Mutating a nanobody against a secreted Nocardioides protein

The target, a secreted protein from an unclassified Nocardioides, or possibly one domain of it: MKKRLAVVVACCCISLTGCGDDEPAKSGEKPSQTVEPTLTHDEVIKQGDAICAASNEKIDAANDNFINPDEPTEAEFRVAVSDVVIPELTDQIKDLRALKVPADDAATITGMLDAIEEDLAVLERDPLALLQDTTFARANTIAQEYGFLVCGQA

The starting binder, a nanobody of 125 residues: QVQLVESGGGSVQAGGSLRLSCAASGTISDLNVVGWFRQAPGKEREGVAALRVKSLRTYYADSVKGRFTVSLDNAKNTVYLQMNSLKPEDTALYYCAATLGFPLIPFEPSKYFYWGQGTQVTVSA

Here is the predicted structure of the unmutated complex.
Amino acid sequence: MKKRLAVVVACCCISLTGCGDDEPAKSGEKPSQTVEPTLTHDEVIKQGDAICAASNEKIDAANDNFINPDEPTEAEFRVAVSDVVIPELTDQIKDLRALKVPADDAATITGMLDAIEEDLAVLERDPLALLQDTTFARANTIAQEYGFLVCGQA
Amino acid sequence: QVQLVESGGGSVQAGGSLRLSCAASGTISDLNVVGWFRQAPGKEREGVAALRVKSLRTYYADSVKGRFTVSLDNAKNTVYLQMNSLKPEDTALYYCAATLGFPLIPFEPSKYFYWGQGTQVTVSA
């Protein structure tokens, strides 16, 4: 049980309040912030790569649903992209956008995530585009230059 | 950065065996998929075998099923390809490749971001 003694001790100095000019404590008001701390560049990489690795594990598990896992049919592949790849990468983007990135890094991270979203829209129209060398290439380049390992290998 | 070094290639008569090794410079348990690819002269590079590092799930091209086995030794930071009942058509430059990504088809080379330099396997009739 905490006592309020610490508060009383602080008030001891203001026991002489009651006269004197009002310092306008009004303009001040620094909002109390209880937000999570901003991550460092290296923490963004570590946490981001962990997010991407978790998505990759779920996507890898979709391969186990193919009748012949090393040679899925086109229909099986299309379903895996639509039902697993796209939803998992959509959740991945959401989690990556929630990271408290440094201000200097924000444009780069946003640009990377926007590039992923553009390619997800392509996959929604044509799931076989996942097999193209160009799919996620721009996002991968941004991610690799930033320092991601896992997220840069979509 | 991961570096991959293949070894164990050589010449063998048909019906013989070889074991290829792929040693990783980083921690191999940090990789997601390791694959073996091969390229014969005048042919396109093709997938041979792959292993998902965490689940130990393995994949084989139809041409090598029942003859080749891929395995992982975490303590030695190495992936192996045991090649049995070798045929002249197995003659190729064999590459180890790896990725941290998600190759939904394990033999898609564009999804592999680390590549070794290759080791030659030659199978004479």

The site spans several helices and loops of the target. An acidic stretch carrying Asp60, Asp64 and Asp70 faces the binder's CDR1, CDR2 and nearby framework. The binder's CDR3 lies across hydrophobic target residues, including Ile59, Phe66, Phe77 and Leu89, and reaches Gln153 near the target's C-terminus. Numbering is sequential along each chain and follows no antibody scheme.

None of these binders has been made or tested; all structures and binding effects are predictions. Each round mutates the binder and compares the result with the reference, the best design so far.

Round 1 makes Arg52Gln + Phe113Met. Arg52, in CDR2, forms a salt bridge with target Asp60 and lies against target Asn63, while Phe113, in CDR3, rests on target Gln153. Predicted binding goes down sharply, and the variant cannot be placed reliably on the target. Glutamine gives up a charge and methionine an aromatic ring, but the pair does not reveal which loss matters.

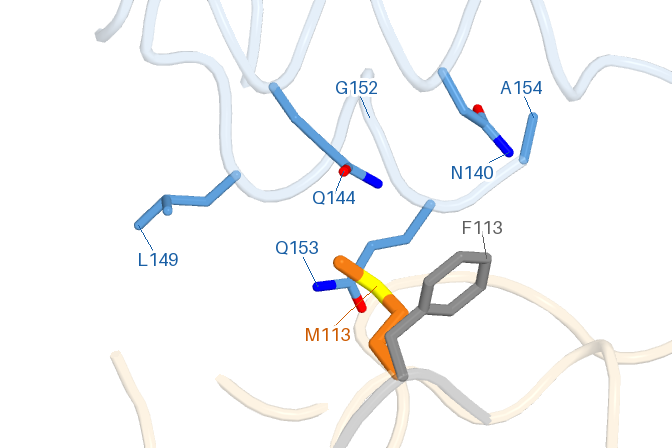
Phe113Met near target Gln153 and Ala154, with the variant laid onto the reference pose; in the close-ups the old side chain is gray, the new one orange and target residues blue. The close-ups each come from a single predicted structure, whose polar contacts are dashed; the text follows the consensus of the predictions, so the two can differ.

Round 2 makes Arg57Thr, replacing a CDR2 arginine that forms a salt bridge with target Asp64. Predicted affinity is greatly diminished versus the reference, and no dependable complex emerges. Threonine is short and neutral, so the likely cause is the loss of a positive charge that reaches the aspartate.

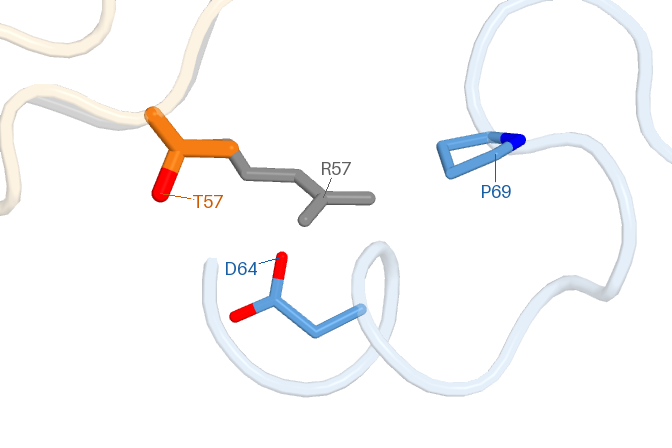
Arg57Thr near target Asp64 and Pro69, with the variant laid onto the reference pose.

Round 3 makes Gly101Leu + Tyr114Gly, both in CDR3. Gly101 only grazes target Asn56, Asp60 and Gln153, while Tyr114 lies against that glutamine and hydrogen-bonds to it. With these mutations on the binder, modelled binding is far down, and the pose is uncertain. Leucine may crowd the interface and glycine discards the tyrosine's contacts; either could be responsible.

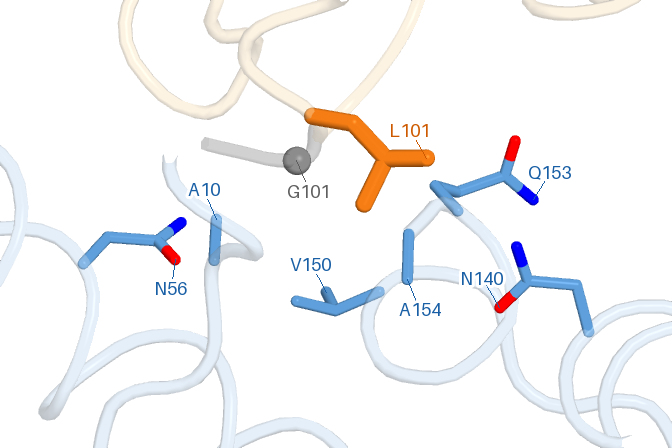
Gly101Leu, with target residues including Asn56, Val150 and Gln153.

Round 4 makes Arg52Thr alone, at the arginine that pairs with target Asp60 and touches target Asn63. Predicted binding drops steeply, leaving no trustworthy pose. Threonine has neither the reach nor the charge to replace the salt bridge. Losing Arg52 can thus be damaging by itself, which may also account for round 1.

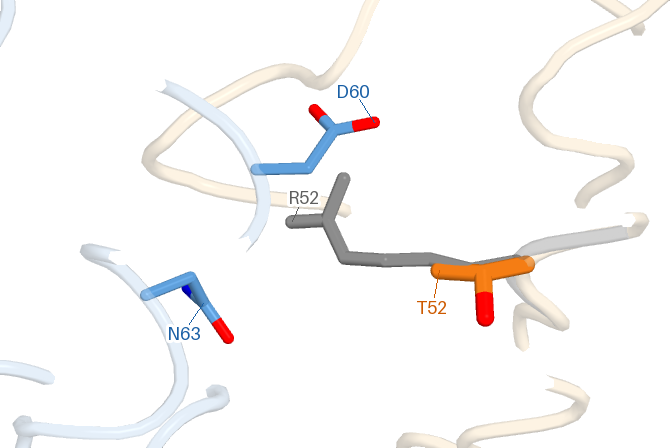
Arg52Thr near target Asp60 and Asn63, with the variant laid onto the reference pose.

Round 5 makes Gly101Lys + Phe113Tyr. The glycine lightly touches target Asn56, Asp60 and Gln153, and the phenylalanine rests on the last of these. Computed affinity is much diminished, and the binder's position is unresolved. Adding a long, charged side chain is the more drastic change, although this round cannot separate it from the added hydroxyl.

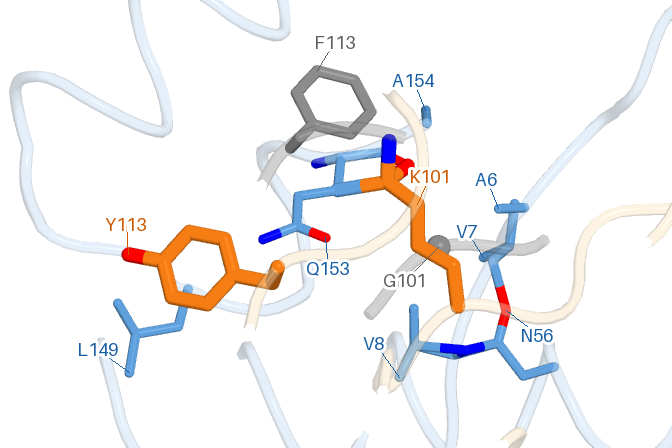
Gly101Lys + Phe113Tyr, with target residues including Asn56, Gln153 and Ala154.

Round 6 makes Arg57Asn, again replacing the partner of target Asp64. Expected binding is far down against the reference, with no reliable placement. Asparagine can donate hydrogen bonds, but like threonine it is short and uncharged. Together the two results suggest that polarity alone cannot stand in for arginine here.

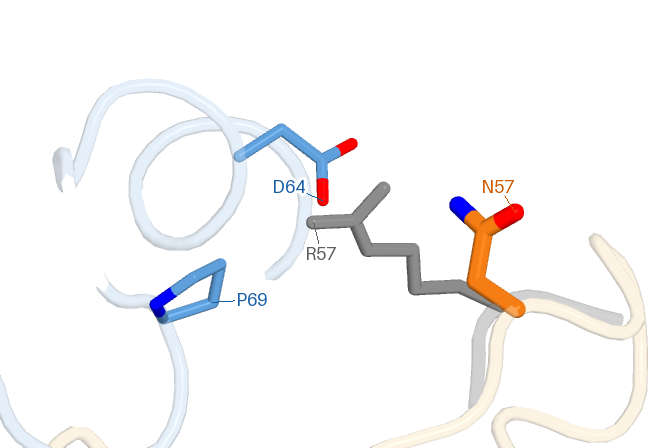
Arg57Asn near target Asp64 and Pro69, with the variant laid onto the reference pose.

Round 7 makes Phe113Tyr alone, at the ring that lies against target Gln153. Predicted binding stays put, and the reference is unchanged. Tyrosine keeps that contact and adds hydrogen bonds to target Asn140 and the backbone of target Ala154. These may merely repay the cost of taking the polar groups out of water. Since tyrosine is tolerated, Gly101Lys is the probable cause of the loss in round 5.

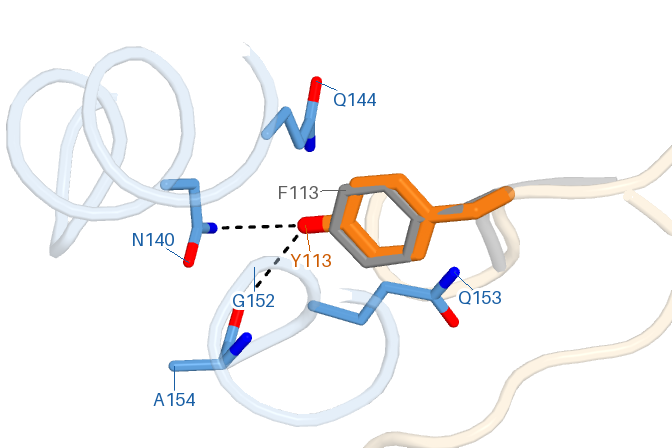
Phe113Tyr with target Asn140, Gln153 and Ala154.

Round 8 makes Tyr59Arg in CDR2. The tyrosine hydrogen-bonds to target Asn63 and lies against both it and target Pro69. Predicted affinity is diminished versus the reference. Arginine still touches the proline and forms a salt bridge with target Asp64, and an unfavorable approach of binder Asp62 to target Glu71 disappears, but the contacts with Asn63 are lost. A second charge for an aspartate already paired with binder Arg57 seems a poor trade for the ring and its hydroxyl.

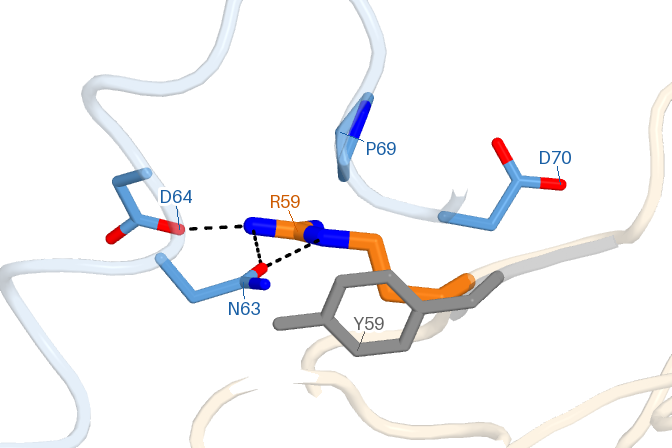
Tyr59Arg with target Asn63, Asp64, Pro69 and Asp70.

Round 9 makes Asn32Val + Tyr59Trp. Asn32, in CDR1, hydrogen-bonds to target Asp60, and Tyr59 contacts target Asn63 and Pro69. With this pair on the binder, modelled binding is sharply down, and no credible pose is found. Valine's side chain cannot hydrogen-bond, and tryptophan is bulkier than tyrosine and lacks its hydroxyl. Their separate effects are unknown.

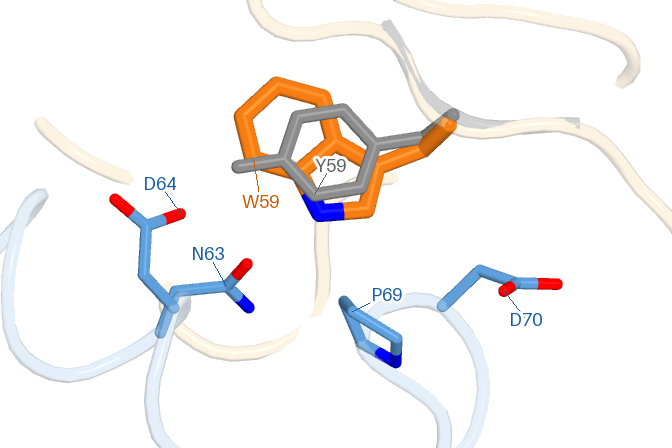
Tyr59Trp near target Asn63 and Pro69, with the variant laid onto the reference pose.

Round 10 makes Phe113Leu, replacing the ring beside target Gln153. Predicted binding goes down by a wide margin, and the complex is poorly defined. Tyrosine is tolerated here and leucine is not, so the position probably needs a flat aromatic side chain, whether to meet the glutamine or to support CDR3. The methionine in round 1 may therefore have done harm too.

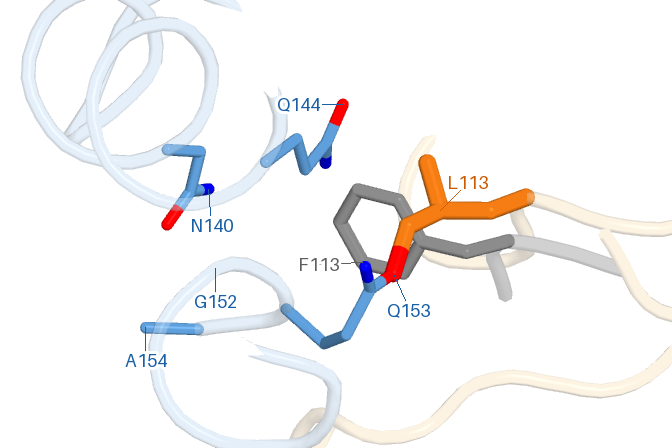
Phe113Leu with target Asn140, Gln153 and Ala154.

Round 11 makes Leu100Tyr in CDR3. The leucine lies against target Leu149, Val150 and Gln153, and its backbone hydrogen-bonds to target Asn56 and Gln153. Predicted affinity is improved, and this variant becomes the reference. Tyrosine has the same partners, so the contacts do not explain the gain. Its broader ring may simply cover the patch better.

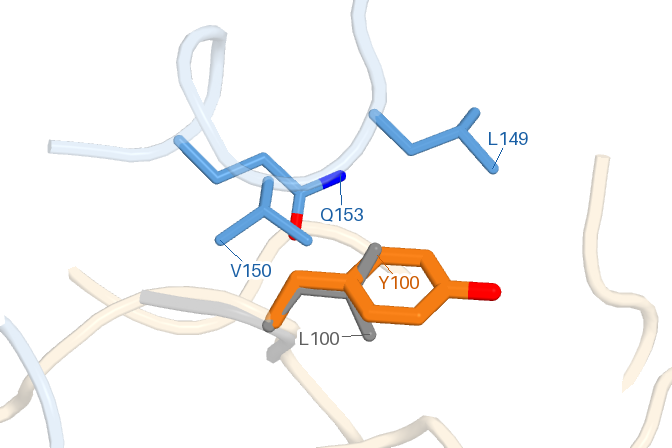
Leu100Tyr with target Leu149, Val150 and Gln153.

Round 12 makes Ser29Gly in CDR1, where the serine has no consistent contact with the target. Computed binding is flat against the reference, which keeps its serine. Glycine makes no consistent contact either, and the position probably lies too far from the interface for so small a change to matter.

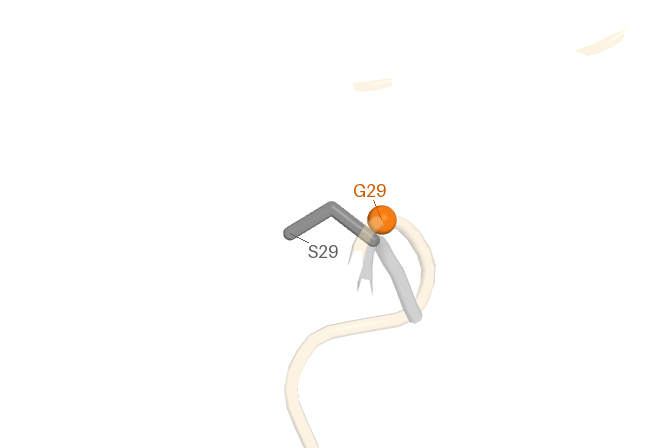
Ser29Gly, with no target residue near enough to be drawn.

Round 13 makes Gly101Tyr. In the current reference, the glycine just brushes target Asn56 and Gln153. Expected binding falls steeply, and the variant has no settled pose. Leucine, lysine and tyrosine differ in chemistry, yet every variant carrying one here fares badly, this time without a second mutation. The loop probably has no room for a large side chain, or needs a backbone shape that glycine allows.

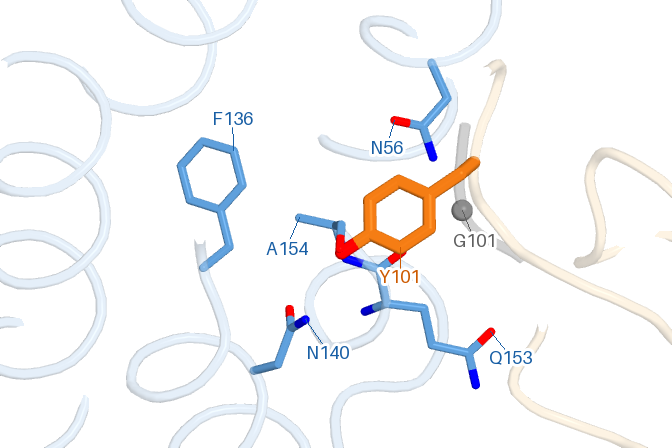
Gly101Tyr near target Asn56 and Gln153, with the variant laid onto the reference pose.

Round 14 makes Ile105Val in CDR3, where the isoleucine nestles against target Pro72 and Phe77. Predicted affinity is retained, and the reference stays as it is. Valine touches the same residues, suggesting that a branched hydrophobic side chain suffices and that isoleucine's extra carbon adds little.

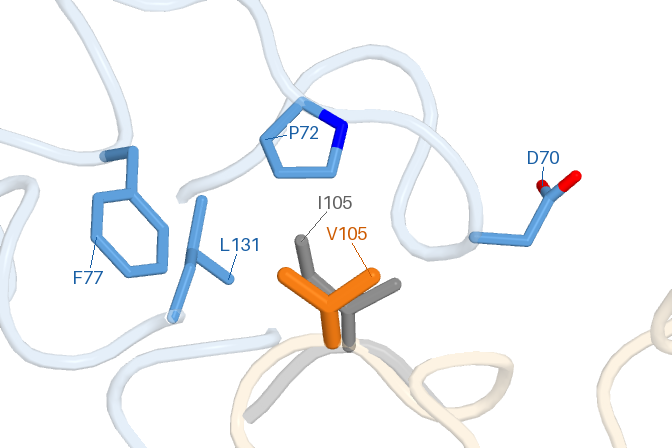
Ile105Val with target Pro72 and Phe77.

Round 15 makes Asn32Gly, removing the side chain that hydrogen-bonds to target Asp60. With glycine on the binder, modelled binding is far down, and the placement is unreliable. Added flexibility may contribute, but the valine in round 9 also lacks the amide, and the lost hydrogen bond would fit both results.

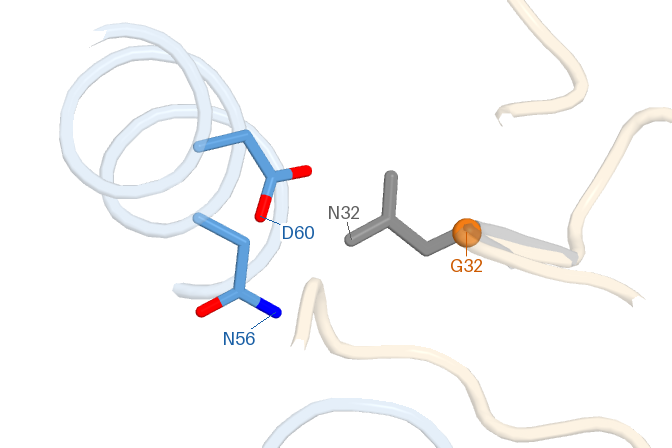
Asn32Gly near target Asn56 and Asp60, with the variant laid onto the reference pose.

Round 16 makes Ile105Val + Phe107Leu in CDR3. Ile105 touches target Pro72 and Phe77, and Phe107 lies against target Asp70. Predicted binding goes up, and both mutations enter the reference. The new residues keep the same partners. Elsewhere, binder Tyr59 and the backbone of binder Tyr60 now engage target Asp70, and binder Ser110 hydrogen-bonds to the backbone of target Leu131. The smaller side chains may let the surfaces settle closer. Because Ile105Val alone is neutral, the gain probably comes from Phe107Leu or from the combination.

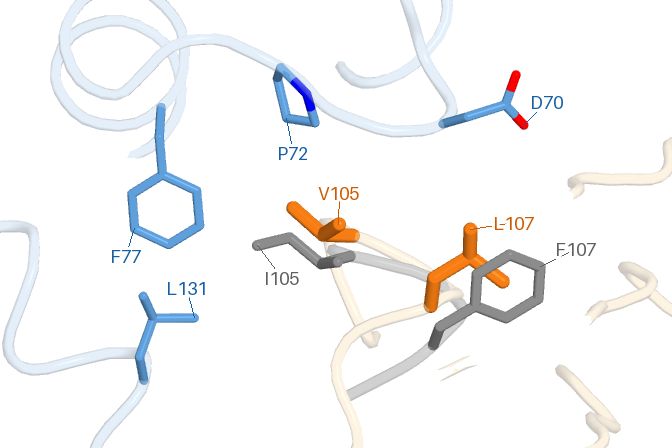
Ile105Val + Phe107Leu with target Asp70, Pro72, Phe77 and Leu131.

Round 17 makes Pro103Val in CDR3, where the proline has no lasting contact with the target. Computed affinity is improved, and the variant becomes the reference. The backbone of Val103 hydrogen-bonds to target Asp60, and binder Leu104 gains a contact with target Ala62. Proline has no backbone NH to donate, so replacing it plausibly frees a donor for the aspartate and lets the loop adjust.

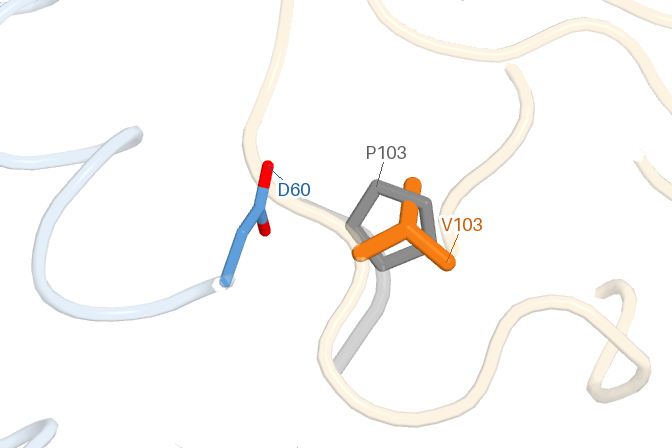
Pro103Val with target Asp60.

Round 18 makes Val103Arg, at the residue whose backbone bonds to target Asp60. Predicted binding is far down against the reference, which keeps valine. The backbone bond shifts to target Asn63, and arginine forms no salt bridge. Binder Arg52 and Arg57 gain contacts with target Asn63 and Pro69, respectively, but binder Asn32, Tyr59 and Leu104 lose theirs with target Asp60, Asn63 and Ala62. An available NH is evidently not enough; the long, charged side chain seems to disturb the surrounding fit.

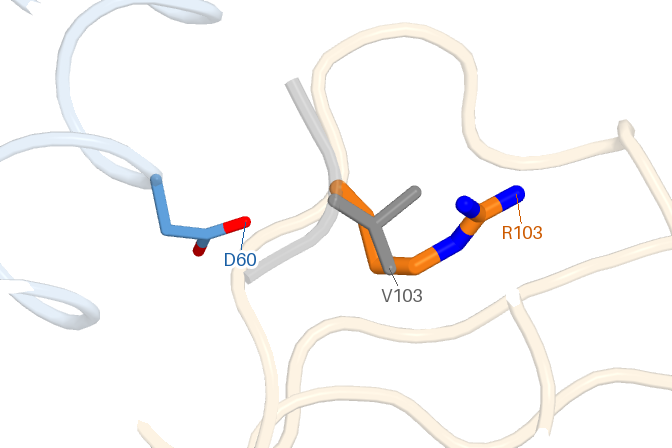
Val103Arg with target Asp60.

The best design overall comes from round 17 and carries Leu100Tyr + Pro103Val + Ile105Val + Phe107Leu, all in CDR3. Its predicted binding is far better than that of the starting nanobody, and its interface is modelled with confidence.

Its sequence is: QVQLVESGGGSVQAGGSLRLSCAASGTISDLNVVGWFRQAPGKEREGVAALRVKSLRTYYADSVKGRFTVSLDNAKNTVYLQMNSLKPEDTALYYCAATYGFVLVPLEPSKYFYWGQGTQVTVSA

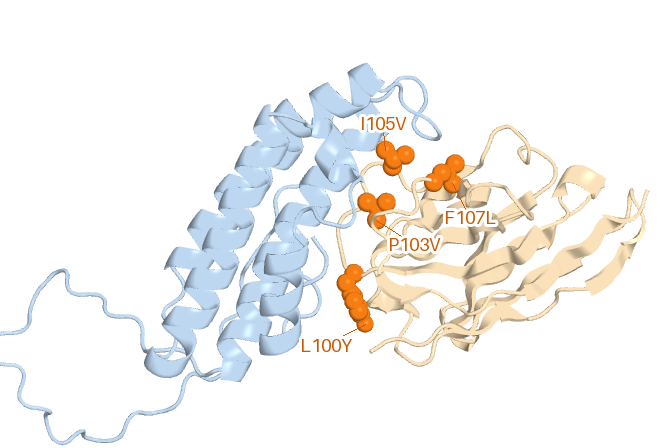
The final complex, with the target pale blue, the binder pale orange and the side chains that differ from the start as orange spheres.

Against this target, the predictions favor precisely placed partners for the acidic stretch: binder Asn32 and Arg52 for target Asp60, and binder Arg57 for target Asp64. They prefer tyrosine at binder position 59, against target Asn63, Pro69 and Asp70. Around target Gln153, they favor tyrosine at binder position 100 and phenylalanine or tyrosine at 113. Binder Tyr114 also holds this glutamine, though it is never changed alone.

In the middle of CDR3, the predictions favor glycine at 101, valine at 103 with its backbone available to target Asp60, and valine at 105 together with leucine at 107. Binder Phe102 and Leu104 supply much of the modelled hydrophobic contact, the first against target Ile59, Val85 and Leu89 and the second against target Phe66 and Phe77, but neither is varied.

The predictions argue against removing the side chains that engage target Asp60 and Asp64, adding bulk at binder position 101, or giving up the ring at 113. They also disfavor arginine at binder positions 59 and 103: even on this acidic surface, extra positive charge is not expected to make up for a poorer fit.